# Substitutions in a helical minibinder against UPF0235 protein KDB31_10990

The binder covered a patch of β-strands and adjoining loops on UPF0235 protein KDB31_10990, from Acidimicrobiales. Small hydrophobic side chains lay at the centre of this surface, bordered by charged and polar ones.

Target sequence: MSEAVWAQQTDRGWVLRIRVQPSAGRSKVVGEHGGALKVRVAAPANEGKANAELVRFLAKTLGVSRGSVELVSGERSRDKAVAVQCDADAIQGLASDLRGR

Starting 72-residue binder: SSPLNAEIGWTIAMVAAKSGGDLREFRRKLRRKIRKLRKKGKVDERKVRRSMRRGRRYMRREARRKAAAAAQ

The two are predicted to dock like this:
Amino acid sequence: MSEAVWAQQTDRGWVLRIRVQPSAGRSKVVGEHGGALKVRVAAPANEGKANAELVRFLAKTLGVSRGSVELVSGERSRDKAVAVQCDADAIQGLASDLRGR
Amino acid sequence: SSPLNAEIGWTIAMVAAKSGGDLREFRRKLRRKIRKLRKKGKVDERKVRRSMRRGRRYMRREARRKAAAAAQ
């Protein structure tokens, strides 16, 4: 299994290293940045709006419920750690899409 | 934020996620790793405290989820 530098497997899923760009027109994964997955979010940085949009977007992208996605670190930072209860196939698929770009 | 402060947040999250809800193990591993990071440069102690608080909260939630799953 290919190992993405931005994802580490845990007992219940994965922890992702995320670098967030707020205030985008659309939420999307844009690539890798310094060992993190770079993600644009369609929400401003203030009052937790970017955090809520990141959680919604990752859940949709990885095919899991919002309750399966949890911000563990970086609530007030663009450098975030996010725990996700998802299959390795979801992580692998996202990593493969980034390599194909 | 600085690369060192980003690494602190990541380190705490990883230790929390891998400690399985065991607070004693979390504290033991985290003290060692944070000591190493402090040797690399000046750390923002407010960010360390904030990250530790969030890591402990995450671990307590995981412990509750494990307990709930075992009861089913």

Binder helix 1 lay across target V15, R17 and A81, while helix 3 ran past target R12, E70, V72, E75 and A83. Each variant was compared with the parent sequence, meaning the best binder up to that point. All structures and binding effects described here were computed, and none was measured.

## 1. Y58V

Y58V underperformed by a wide margin in silico. Binder Y58, in helix 3, had rested against target E70, V72 and A83, whereas the variant could not be docked reliably. Valine was probably too short to cover the same surface.

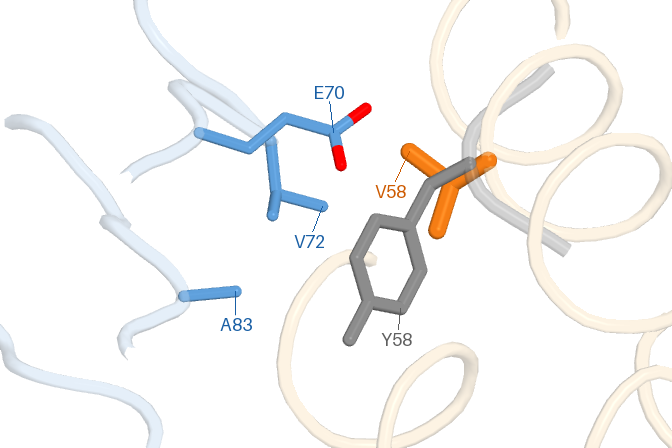
Y58V, laid onto the parent's pose, with the old side chain in gray, the new one in orange and target E70, V72 and A83 in blue. Here and below, any dashes link polar atoms that lie close in one sampled model; the text goes by what most predictions agree on, which may be fewer bonds.

## 2. E7Q+Y58L

Predicted affinity was much lower for E7Q+Y58L. The pair removed the charge with which binder E7, in helix 1, formed a salt bridge to target R17, along with the ring at position 58. No dependable binding mode emerged, and either substitution could have been responsible.

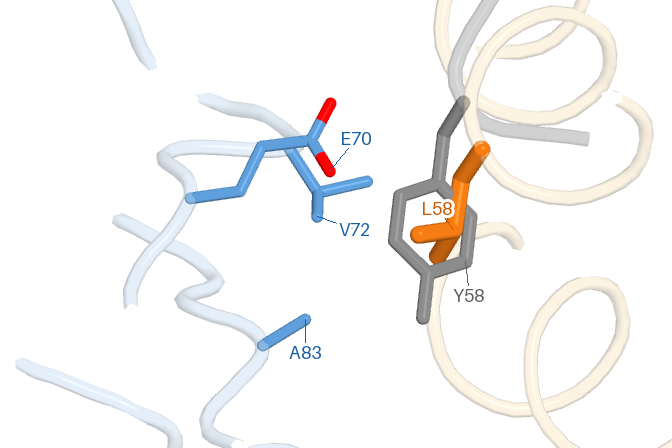
Y58L beside target E70, V72 and A83.

## 3. G55A

G55A came out far ahead in the prediction and became the parent sequence. Neither residue at this helix 3 position held a consistent target contact, and packing of binder A6 on target D79 and binder R54 on target E75 was lost. The contacts did not explain the gain, but alanine favors helices more than glycine and may have steadied helix 3.

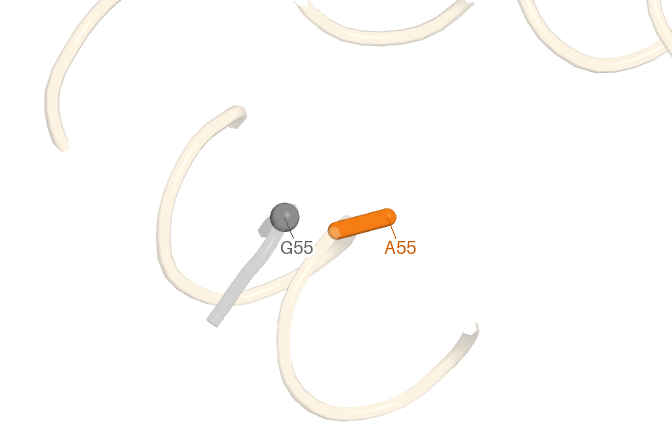
G55A, with no target residue near enough to be drawn.

## 4. K47M

K47M ranked lower than the parent sequence. Position 47, in helix 3, made no lasting contact as lysine or methionine. Binder G9, A13 and A17 gained contacts with target S73, V72 and T10, respectively, leaving the loss without a clear explanation.

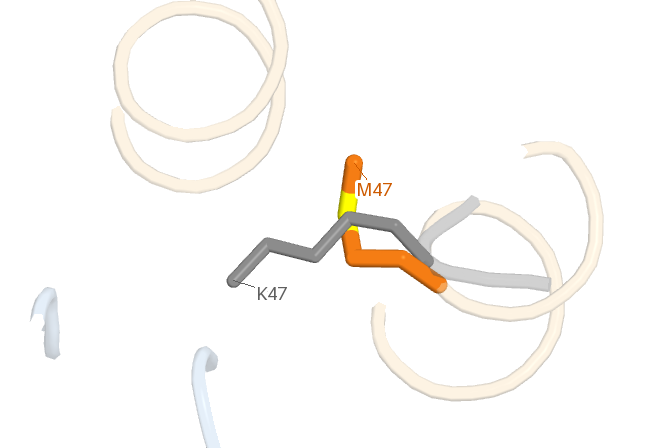
K47M, with the old binder laid onto the new pose and no target residue within drawing range.

## 5. K18L

K18L produced a predicted loss. In helix 1, the lysine's hydrogen bond to target Q8 gave way to leucine packing against target Q8 and T10, and binder W10 lost touch with Q8. This polar edge may have been a poor match for a purely hydrophobic side chain.

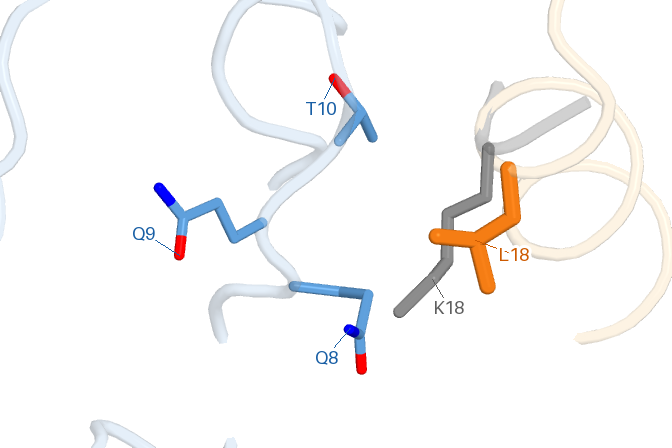
K18L near target Q8, Q9 and T10.

## 6. R65A

R65A fell far behind in the prediction. Binder R65, in helix 3, had formed a salt bridge with target E70 while lying near the similarly charged target R12. Alanine only packed against R12. The bridge apparently mattered more than relief of that repulsion or the contacts gained along helix 1.

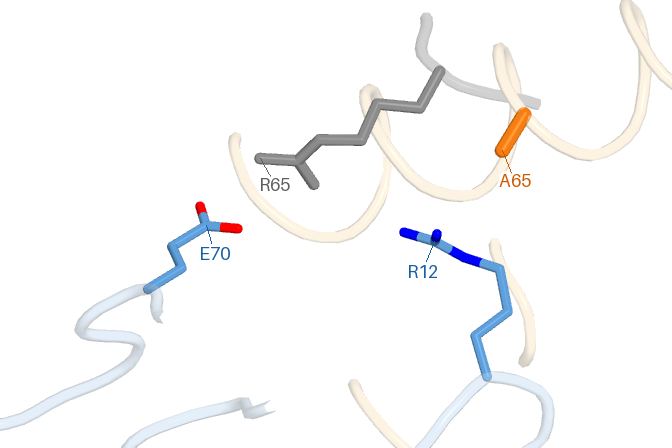
R65A with target R12 and E70.

## 7. M14L+M59V

M14L+M59V outperformed the parent sequence in silico, and both substitutions were carried forward. In helix 1, M14 had touched target Q8 and V15, while L14 touched only Q8. Position 59, in helix 3, had no stable contact before or after. Binder R54 regained target E75, but binder W10 lost target Q8 and binder R50 approached the positive target R76. This comparison alone could not apportion the gain.

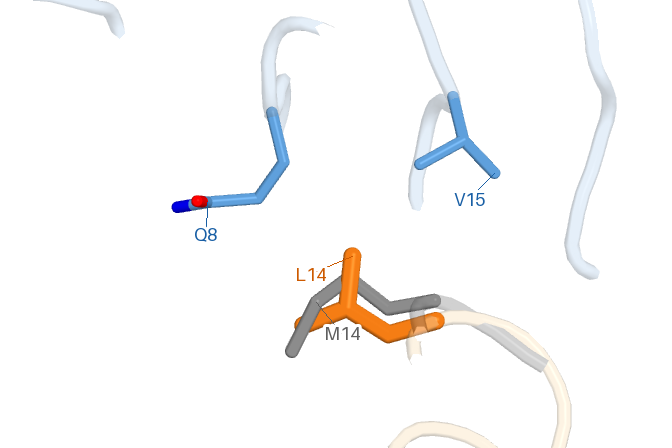
M14L next to target Q8 and V15.

## 8. Y58F

Predicted affinity was essentially unchanged by Y58F, so tyrosine was retained. Phenylalanine covered target E70, V72 and A83 just as tyrosine had. The ring therefore seemed to do the work, with little help from the hydroxyl.

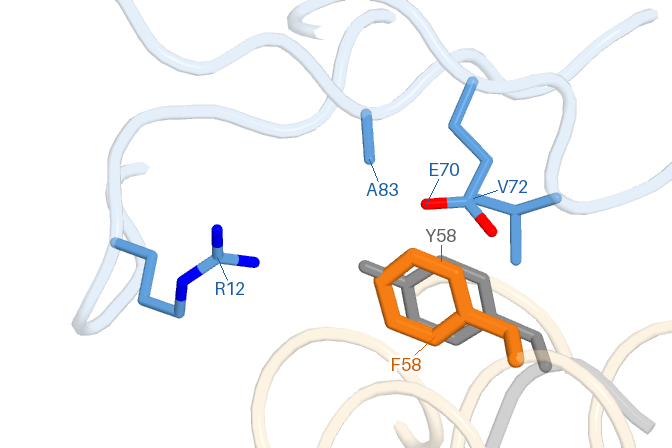
Y58F among target R12, E70, V72 and A83.

## 9. R61K

R61K ranked level with the parent sequence and was not adopted. Lysine preserved the salt bridge from this helix 3 position to target E70, suggesting that either long, positive side chain could serve.

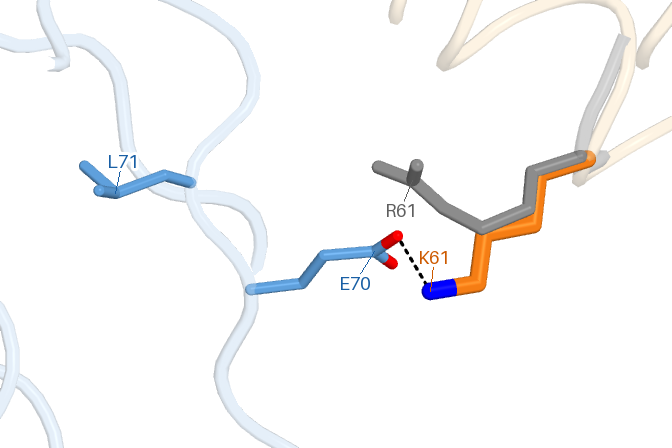
R61K beside target E70 and L71.

## 10. W10D+R57E

A large predicted loss followed W10D+R57E, for which no reliable complex was obtained. Binder W10 had spread from helix 1 over target V15, L16, R17 and A81, whereas binder R57, in helix 3, only grazed target E75. Replacing the broad indole with a small acid was the likelier cause, although a new negative charge near E75 could also have contributed.

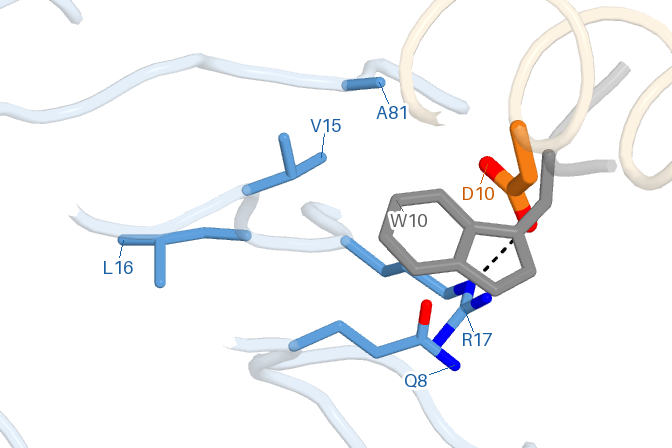
W10D with target Q8, V15, L16, R17 and A81.

## 11. L14M

L14M ranked far lower. Methionine recovered its contact with target V15 alongside Q8, and binder G9 and W10 also gained contacts, so the contacts offered little explanation. Because V59 stayed in place, this reversal isolated position 14 and pointed to leucine as the source of the gain in variant 7. Its less flexible side chain may have been easier to order.

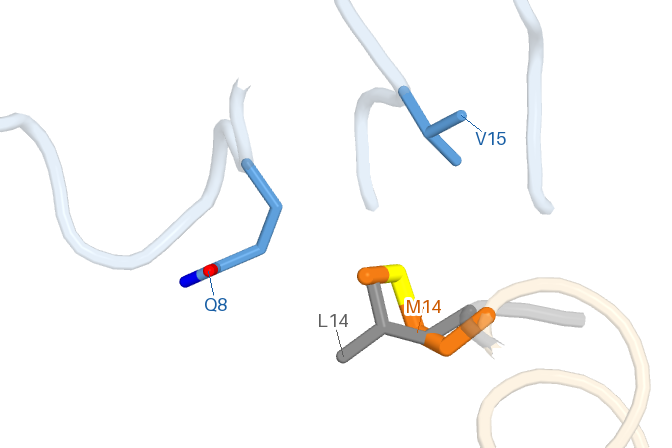
L14M near target Q8 and V15.

## 12. E7Y

With E7Y, predicted affinity was much lower. Tyrosine leaned against target R17 but could not reproduce the glutamate's salt bridge. Charge pairing appeared more useful here than aromatic packing, consistent with variant 2, which had also removed this acid.

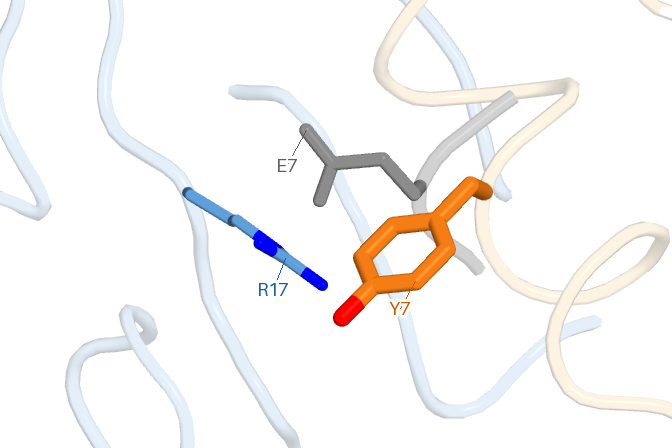
E7Y beside target R17.

## 13. A13I

A13I came out behind in the prediction. In helix 1, alanine had only brushed target V72, S73 and A81, and isoleucine pressed against them all. Binder R50 and R54 meanwhile drew away from target R76 and E75. The added bulk may have displaced helix 3, and β-branching may also have disfavored helix 1.

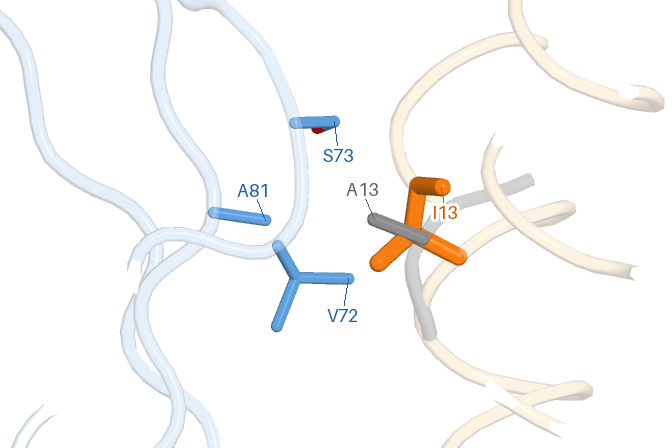
A13I facing target V72, S73 and A81.

## 14. Y58R+E62Q

Y58R+E62Q underperformed heavily in silico. Binder R58 kept target V72 but lost E70 and A83. Further along helix 3, Q62 gave up the glutamate's packing and salt bridge with target R12, and binder R65 lost its bridge to target E70. Aromatic coverage and charge pairing deteriorated together, so their effects could not be separated.

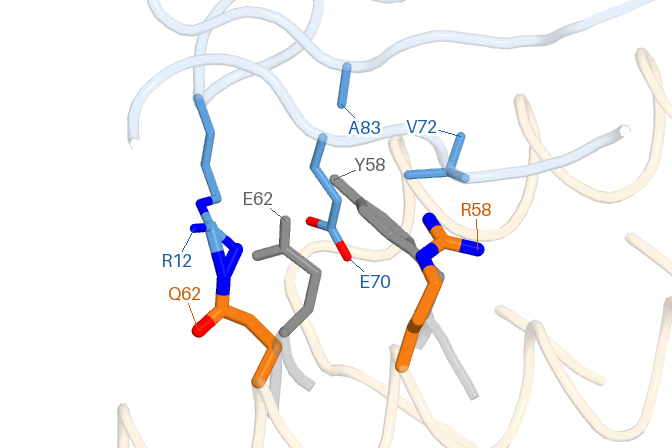
Y58R+E62Q with target R12, E70, V72 and A83.

## 15. S51D

S51D gave a large predicted gain and was incorporated into the parent sequence. Serine at this helix 3 position had no regular partner, whereas aspartate packed against target S73 and hydrogen-bonded to the backbone of target G74. Binder A6, G9 and W10 also gained contacts with target D79, S73 and Q8, respectively. A short hydrogen-bond acceptor plausibly anchored the loop and helped seat both helices.

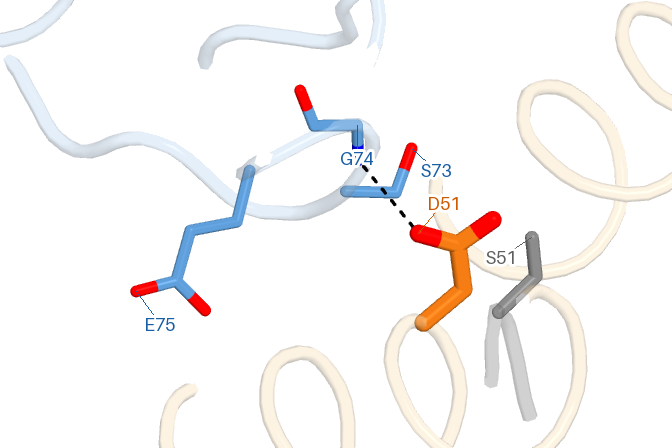
S51D beside target S73, G74 and E75.

## 16. D51W

D51W ranked lower. Tryptophan packed against target G74 and made a backbone hydrogen bond with target S73, but the bond to G74 disappeared, as did the helix 1 contacts gained with aspartate. The loop seemed to suit a compact acceptor better than a bulky ring.

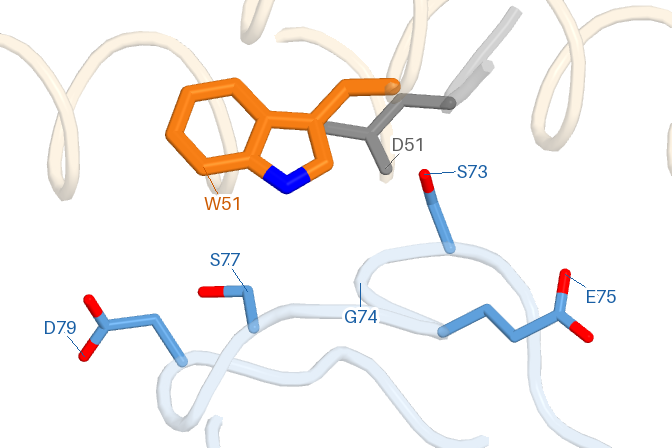
D51W near target S73, G74, E75, S77 and D79.

## 17. Y58I

Predicted affinity was lower with Y58I. Isoleucine reached target E70 and V72 but not A83. The backbone hydrogen bond between binder A55 and target V72 was also lost, along with binder R54 packing on target E75. The complex persisted, unlike that with valine in an earlier background, but an aliphatic side chain again seemed a poor replacement for the ring.

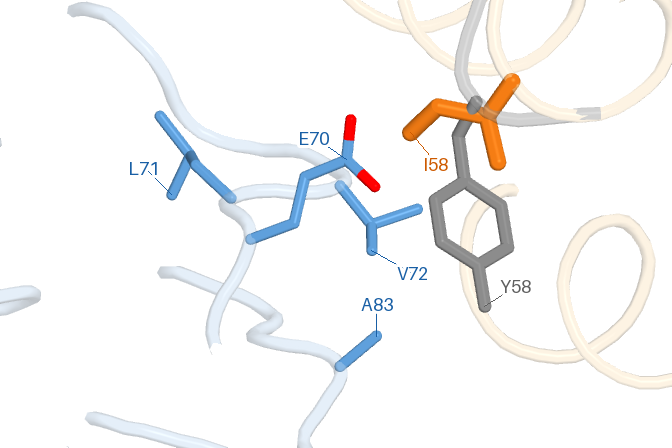
Y58I with target E70, L71, V72 and A83.

## 18. K18Q+Y58L

K18Q+Y58L trailed the parent sequence in the prediction. Binder residue 18 only skimmed the target, near Q9 and T10, before and after. Binder L58 retained only target V72, and binder A55 lost its backbone bond to that residue. The other variants at position 58 implicated leucine, although K18Q was never tested alone.

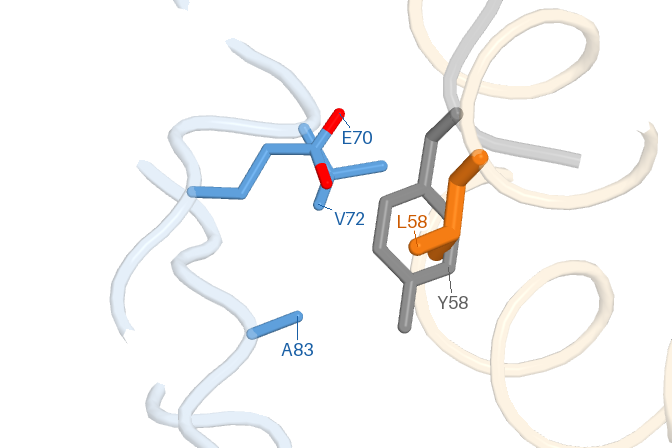
Y58L next to target E70, V72 and A83.

## 19. A17Y

A17Y led to a large predicted loss. Binder A17, in helix 1, had touched target V15. Tyrosine extended further, onto target V72 and A83, and hydrogen-bonded to target E70. However, binder Y58 and A55 lost their contacts with V72, and binder R54 its packing on E75. The new ring probably competed for the surface that helix 3 already occupied.

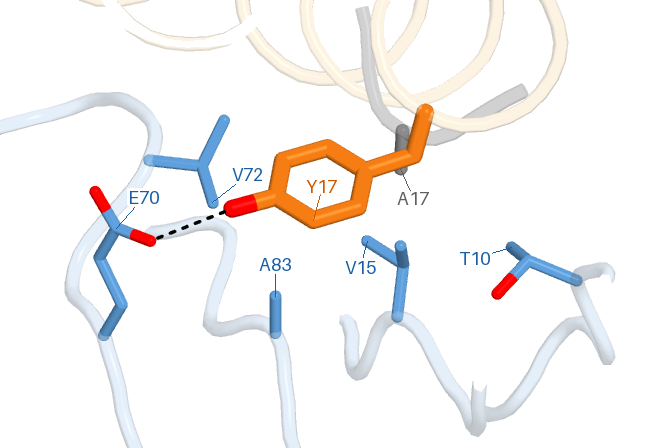
A17Y among target T10, V15, E70, V72 and A83.

## Final design and the preferences of the target

The best design was variant 15, carrying M14L+S51D+G55A+M59V. It ranked far higher than the starting binder, and its interface was predicted with confidence.

Final sequence: SSPLNAEIGWTIALVAAKSGGDLREFRRKLRRKIRKLRKKGKVDERKVRRDMRRARRYVRREARRKAAAAAQ

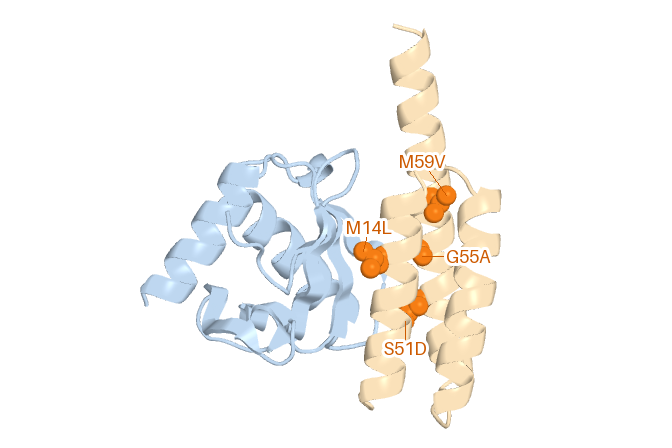
The final complex, with the target in pale blue, the binder in pale orange and side chains differing from the start as orange spheres.

The predictions favored an aromatic side chain on each contacting helix. Tyrosine or phenylalanine at binder position 58 covered target E70, V72 and A83. Binder W10 covered target V15, L16, R17 and A81, although it was replaced only in a double substitution. Around these, the predictions preferred alanine at binder positions 13, 17 and 55, and leucine at 14.

At the rim, they favored a short acid at binder position 51 for the target G74 backbone, and positive side chains at 61 and 65 for target E70. Binder E62 and R54 paired with target R12 and E75, but neither was tested alone. Glutamate was preferred at binder position 7, even though its bridge to target R17 was not among the final model's contacts.

The changes to avoid, according to the predictions, were loss of the ring at binder position 58, loss of the charges at 7 and 65, bulk at 13, 17 or 51, and hydrophobic replacement of K18 or K47. Additional contacts did not by themselves raise predicted affinity, particularly when they came at the expense of those made by helix 3.